Designing a nanobody against phosphoribosylpyrophosphate synthetase from Psychroflexus

Target sequence: MDTQTLSQKIEELKQKGYLVNYSVKDNRIVNQDEKIELKIDDLIIDDFFRFEGMSNPSDTSILYAINTENGKKGTLVEGYGVNSSISKALAEKIK

Starting nanobody, numbered sequentially along the chain: EVQLVESGGGVVQPGGSLRLSCVASRISSDGPSMAWYRQTPGNQRDWLATILSSGYTNYADSVKGRFTVSRDNAKNTVYLQMNSLRPEDTALYYCRDNLDDYWGQGTLVTVSS

Structure prediction before any mutation:
Amino acid sequence: MDTQTLSQKIEELKQKGYLVNYSVKDNRIVNQDEKIELKIDDLIIDDFFRFEGMSNPSDTSILYAINTENGKKGTLVEGYGVNSSISKALAEKIK
Amino acid sequence: EVQLVESGGGVVQPGGSLRLSCVASRISSDGPSMAWYRQTPGNQRDWLATILSSGYTNYADSVKGRFTVSRDNAKNTVYLQMNSLRPEDTALYYCRDNLDDYWGQGTLVTVSS
């Protein structure tokens, strides 16, 4: 059996049209050049994937496949230990 | 290639209920992430509900507590149970395979006295 790496899954999602690289910066969800900002209430999570660290299982990353009502699909990676208001709000959308 | 077929639409009075079905043909799947959208004339499609590949569900605020998404993987079917329907729920309802970006043709729901 093979489990995809985080990078492999990101590339797969890019091939499926999830092209924007979103990140959390200064408690905001923004794209790479910060010209697109998402409000947590306006985003739609199309799916998510968990990846555990090879050396330390507590080093977990969550990859979100993000959609919006305006159709700018992308990815967002959250690492272990991220405990911002944004991370908590994202967790609420997948429970 | 996947084809998605919605059914279960119709005319119902306000306060009534309908259950929509979305059947995926020809692809054996263990529950891909699926969503329901609706569209009124002259407007963009509005997201309503998603059932993730994990089985978790999420809803737009406008339908929370009234609509429930569920699935039966043995039948390759996703359902939308719509309760307490209102005239503003009148729309063409679509299902979507989220990651592969396939859409059905839609099923019409009319909520009218």

All structures and effects on binding described here are computer predictions, not measurements.

Problem: The starting nanobody is the running best. What does D100Y, in its CDR3, do?

Solution: It is predicted to be severely damaging. Asp100 forms a salt bridge with Lys16 on a target helix, whereas the tyrosine design has no reliable pose. A bulky, neutral ring cannot replace the charge pairing, which probably explains the loss.

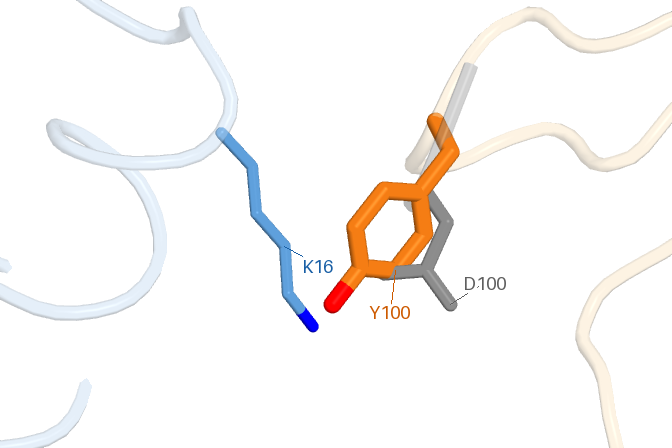
D100Y beside target Lys16, with the old side chain gray, the new one orange and target residues blue. Each close-up shows one of several predicted models, with close polar atoms joined by dashes; the discussion ignores those that don't recur across predictions.

Problem: How does the starting nanobody fare with S53Y in CDR2 plus R96D and L99W in CDR3?

Solution: It becomes a far poorer predicted binder. Originally, Ser53 hydrogen-bonds to target Asp47, Arg96 pairs with target Asp46, and Leu99 rests against the target's Leu13, Tyr18 and Asp47. The edited design cannot be placed with confidence. Charge repulsion at 96 or crowding by either new ring could be responsible.

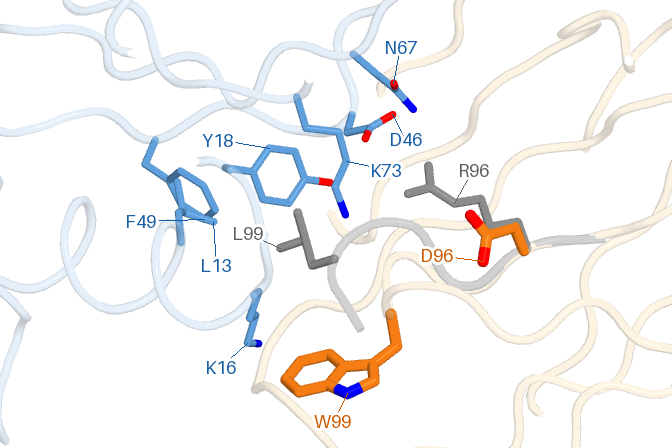
L99W and R96D laid onto the earlier pose, near target Leu13, Tyr18, Asp46 and Phe49.

Problem: What follows from combining S33R in CDR1, N58L in CDR2 and R96K in CDR3?

Solution: The calculation strongly disfavors the combination. Ser33 and Asn58 normally hydrogen-bond to the target backbone, at Asp46 and Lys93 respectively, and no dependable pose emerges after the edits. Arginine is much larger than serine, leucine has no hydrogen-bonding side chain, and lysine keeps the charge of Arg96 but changes its geometry. This design cannot separate those effects.

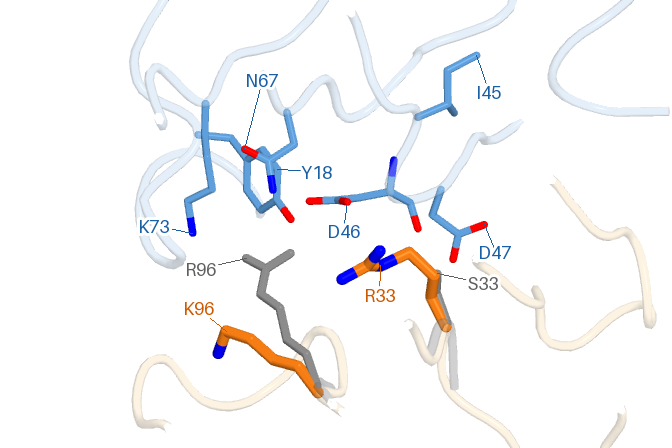
S33R and R96K overlaid on the earlier pose, with target Asp46, Asp47 and Lys73.

Problem: What is the effect of S33T alone?

Solution: The design is predicted to bind far more weakly. Ser33 lies against target Asp47 while bonding to the backbone of Asp46; with threonine, the binding arrangement becomes uncertain. Since the hydroxyl is kept, the likely trouble is the added methyl group, so close to the target strand.

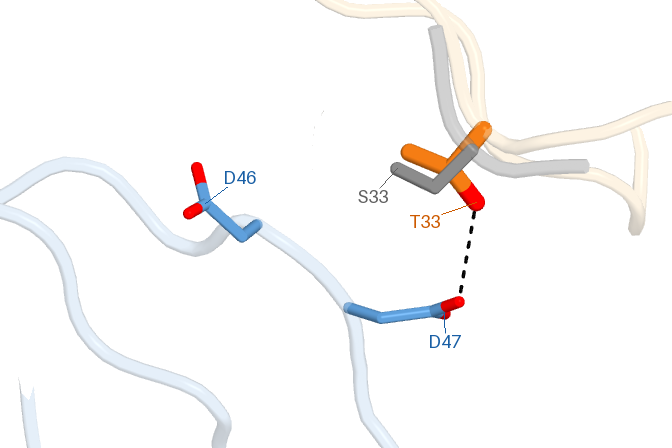
S33T next to target Asp46 and Asp47.

Problem: And S33R alone?

Solution: This edit is predicted to be highly damaging, and again leaves no trustworthy pose. A positive charge might seem suited to the target's Asp46 and Asp47, but the threonine and arginine results together suggest that the site needs a small residue. S33R could by itself account for the earlier loss with N58L and R96K.

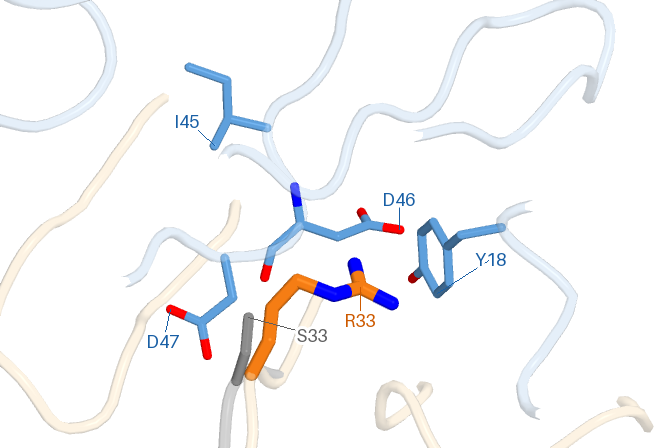
S33R laid onto the earlier pose, near target Tyr18, Ile45, Asp46 and Asp47.

Problem: How do L52M in CDR2 and R96H and D101R in CDR3 act together?

Solution: They give a much poorer predicted binder. Leu52 touches the target's hydrophobic Phe48 and Ile94, while Arg96 and Asp101 form salt bridges with target Asp46 and Lys73. The new design has no convincing placement. Methionine is still hydrophobic, but histidine is mostly neutral and Arg101 would face a like charge, so disrupted charge pairing is one plausible cause.

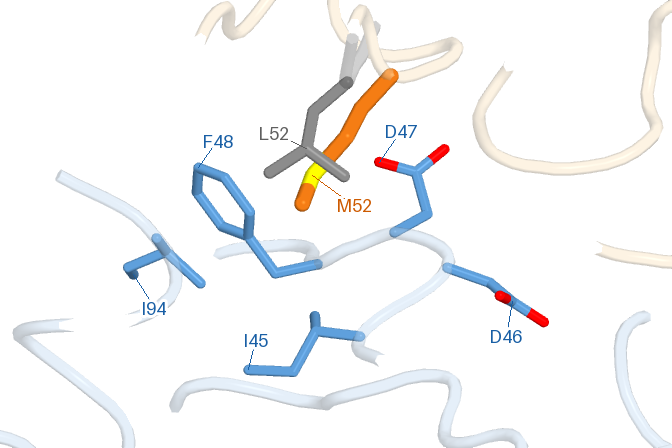
L52M among target Ile45, Asp46, Asp47, Phe48 and Ile94.

Problem: What does R96H do by itself?

Solution: The design is predicted to bind more weakly. Arg96 pairs with target Asp46, despite sitting near the positive Lys73, whereas the shorter His96 makes no lasting contact. The bridge from binder Asp101 to Lys73 also disappears. Binder Tyr56 gains packing and a backbone hydrogen bond at target Lys93, apparently too little to compensate. The starting nanobody remains the running best.

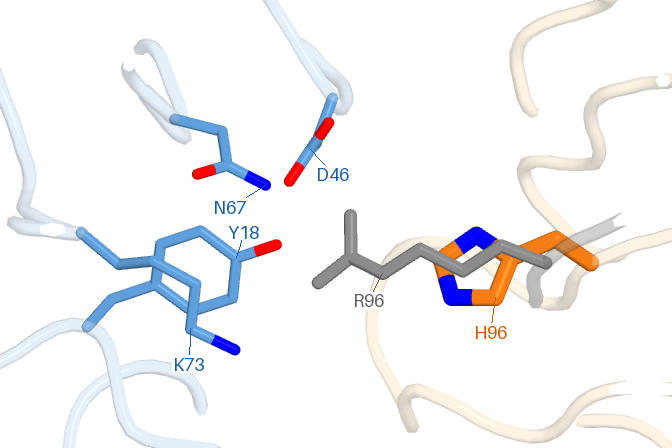
R96H with target Tyr18, Asp46, Asn67 and Lys73.

Problem: What happens when N58Q lengthens a CDR2 side chain by one carbon?

Solution: The edit is predicted to be advantageous. Asn58 hydrogen-bonds to the backbone of target Lys93, while Gln58 bonds instead to the backbone of Leu43 and Ile45. Binder Leu52 also gains contact with target Asp46 and Asp47, although the bridge between Asp101 and target Lys73 is lost. The longer amide may seat CDR2 more closely along the target strand. This design becomes the running best.

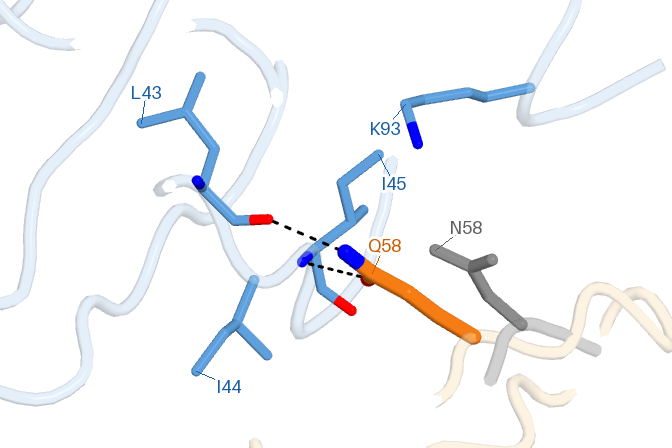
N58Q with target Leu43, Ile44, Ile45 and Lys93.

Problem: On this running best, what comes of Y56F and Q58N in CDR2 with N98T in CDR3?

Solution: The set is heavily disfavored by the calculation, and its pose is unresolved. Tyr56, which lies against the target's Ile45, Lys93 and Ile94, loses its hydroxyl, and Q58N undoes the previous gain. Asn98, which hydrogen-bonds to target Tyr18 and the Asp46 backbone, becomes a branched residue. Reversion at 58 may contribute, but no single edit can be blamed.

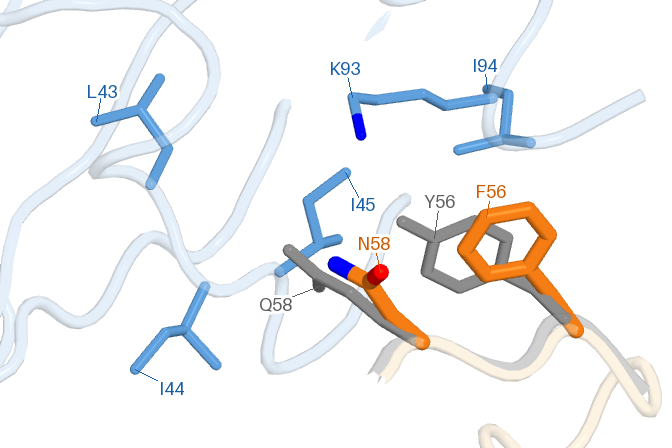
Y56F and Q58N placed on the earlier pose, near target Leu43, Ile45, Lys93 and Ile94.

Problem: How does the running best respond to S33Y in CDR1 with S53G and Y56N in CDR2?

Solution: It is predicted to bind much more weakly, with no credible pose. Before the edits, Ser33 hydrogen-bonds to target Asp47, Ser53 only grazes that residue, and Tyr56 covers the target's Ile45, Lys93 and Ile94. Tyrosine at 33 is a natural suspect, given the other enlargements there, but it is not tested separately.

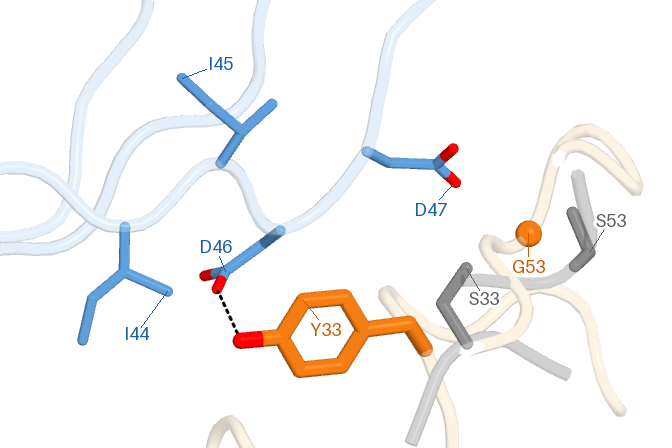
S33Y and S53G near target Ile44, Ile45, Asp46 and Asp47.

Problem: What does S54E, which adds a negative charge to CDR2, achieve?

Solution: It is predicted to be tolerated, with little change either way. Ser54 sits against target Phe48, and Glu54 merely brushes it, forming no salt bridge. Binder Leu52 loses its contact with target Asp46 and Asp47, at no evident overall cost. The edit is not carried forward.

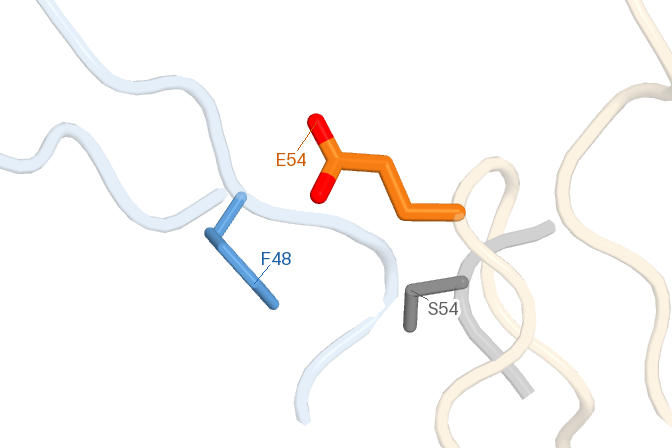
S54E beside target Phe48.

Problem: What if S54E comes together with L52F and Y56N, all in CDR2?

Solution: This design is a better predicted binder. Phe52 keeps the leucine's contacts along the target strand from Ile45 to Phe48 and also reaches Ile94. Glu54 now lies against Phe48 and forms a salt bridge with target Arg50. Asn56 trades the tyrosine's packing for contact with Phe48 and a hydrogen bond to the Ile94 backbone. Binder Gln58 gives up its bond to Ile45 and leans on target Lys93.

A larger ring at 52 and a smaller residue at 56 may complement each other over this hydrophobic patch, but the credit belongs to the group. All three edits enter the running best.

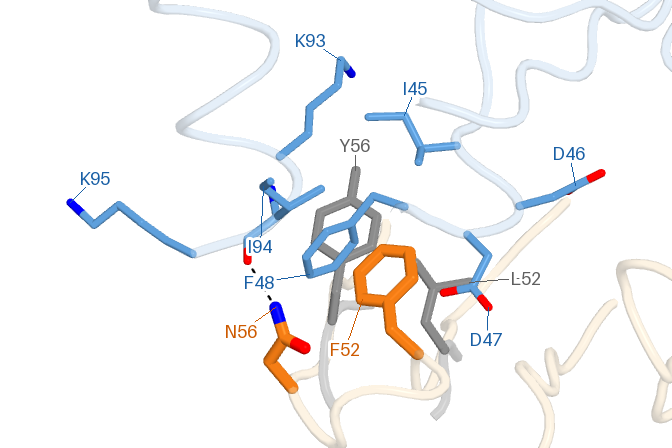
L52F and Y56N with target Ile45, Phe48, Lys93 and Ile94.

Problem: How does N98T, in CDR3, affect the new running best?

Solution: The calculation finds it essentially neutral. Like Asn98, Thr98 touches target Asp46, hydrogen-bonds to that residue's backbone, and uses its own backbone to bond to target Tyr18. Another small polar residue can apparently do the same job. Asn98 is retained.

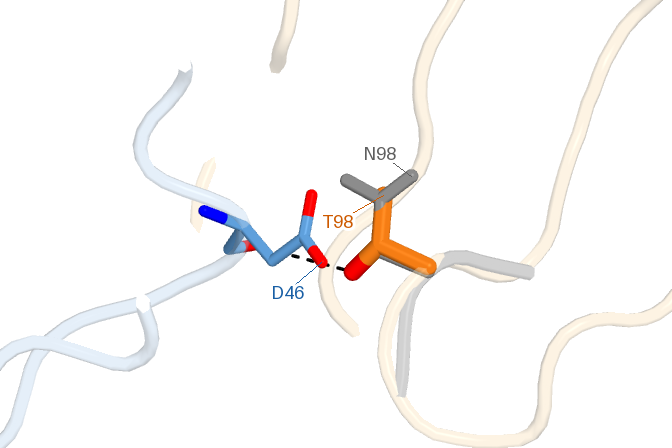
N98T against target Asp46.

Problem: What is the result of L99H, also in CDR3?

Solution: The edit is predicted to be very damaging. Leu99 nestles among the target's Leu13, Tyr18, Asp47 and Phe49. His99 keeps only Asp47 of these, hydrogen-bonding to it, and adds a bond from its backbone to target Lys16. Binder Asp101 also regains its bridge to target Lys73. These polar gains seem a poor exchange for filling a largely hydrophobic pocket.

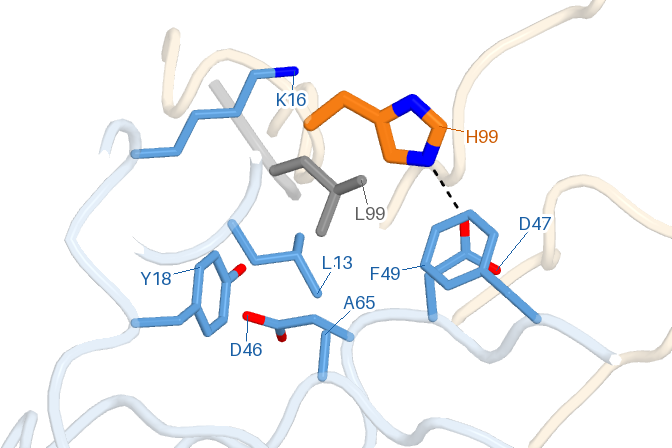
L99H with target Leu13, Lys16, Tyr18, Asp47 and Phe49.

Problem: What does F52D do in CDR2?

Solution: It makes a far poorer predicted binder, for which no pose can be trusted. Phe52 spans the target's Ile45, Asp46, Asp47, Phe48 and Ile94. Aspartate removes the broad nonpolar surface and would put a negative charge near acidic residues; both probably hurt.

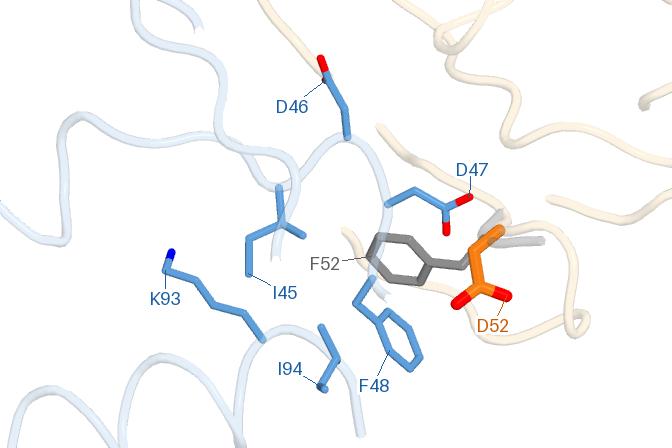
F52D laid onto the earlier pose, near target Ile45, Asp46, Asp47, Phe48 and Ile94.

Problem: How does N98F, an aromatic ring in CDR3, fare?

Solution: The calculation disfavors it by a wide margin. Phe98 presses against the target's Tyr18, Asp46 and Asp47 but loses the hydrogen bonds of Asn98. Binder Ser53 lets go of Asp47, and Ser33 switches from the Asp46 backbone to Asp47, while Gln58 recovers its bond to the target Ile45 backbone. Since threonine is tolerated, the ring likely disrupts a hydrogen-bond network suited to small polar residues.

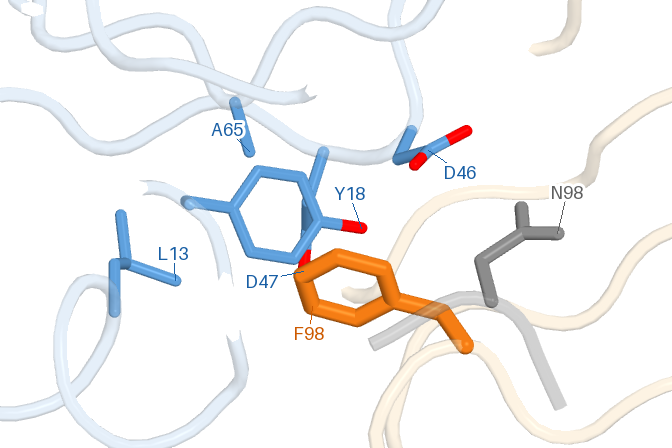
N98F among target Leu13, Tyr18, Asp46, Asp47 and Ala65.

Problem: What is the consequence of D101L in CDR3?

Solution: The design is predicted to bind more weakly. Asp101 has only fleeting contact with target Lys73, and Leu101 has no persistent partner. Binder Arg96 is no longer close to the like charge of Lys73, which ought to help, so the contacts do not explain the loss well. Aspartate may support the loop's shape or offset nearby positive charge, and it stays.

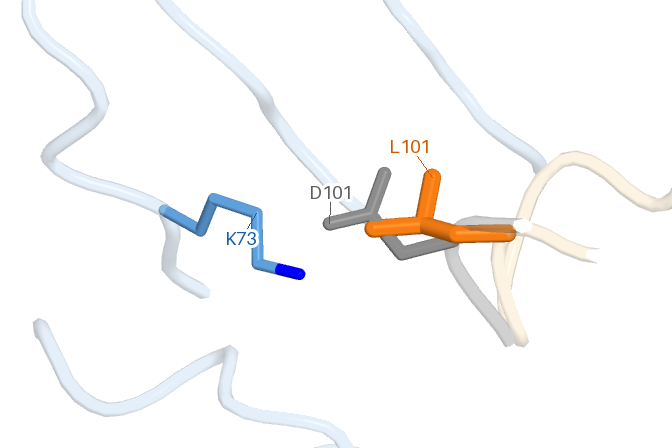
D101L near target Lys73.

Problem: What does P32K, in CDR1, do?

Solution: It is predicted to be advantageous and joins the running best. Neither Pro32 nor Lys32 makes sustained contact with the target, so contacts offer no explanation. Removing proline might relax the backbone beside binder Ser33, or lysine might suit the acidic target strand from a distance, but both ideas are conjecture.

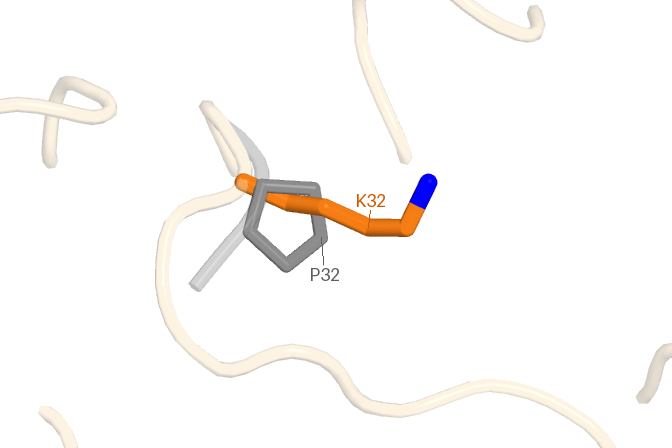
P32K, with no target residue close enough to be drawn.

The best design overall carries P32K, L52F, S54E, Y56N and N58Q. It is a far better predicted binder than the starting nanobody, and its interface is modelled with confidence.

Final sequence: EVQLVESGGGVVQPGGSLRLSCVASRISSDGKSMAWYRQTPGNQRDWLATIFSEGNTQYADSVKGRFTVSRDNAKNTVYLQMNSLRPEDTALYYCRDNLDDYWGQGTLVTVSS

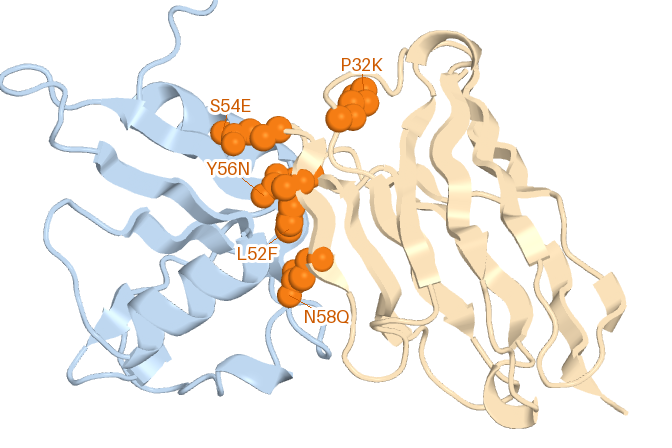
The final complex, with the target pale blue, the binder pale orange and side chains that differ from the start as orange spheres.

The predictions favor a binder built around the target strand from Ile44 to Arg50. At the target's Asp46 and Asp47, they favor small hydrogen-bonding residues, namely Ser33, Ser53 and asparagine or threonine at 98, together with Arg96 for a salt bridge. On either side they favor hydrophobic packing: Phe52 against the target's Ile45, Phe48 and Ile94, and Leu99 among its Leu13, Tyr18 and Phe49. Framework Trp47, never varied, covers target Ile44.

Around this core, the calculations prefer Asp100 opposite target Lys16, glutamine at 58, and Glu54 and Asn56 as a set with Phe52. Asp101 and Lys32 are also preferred, for less clear reasons. The changes they warn against are added bulk at 33, a large hydrophobic ring at 98, a charged or polar replacement at 52 or 99, and loss of the charges at 96, 100 and 101.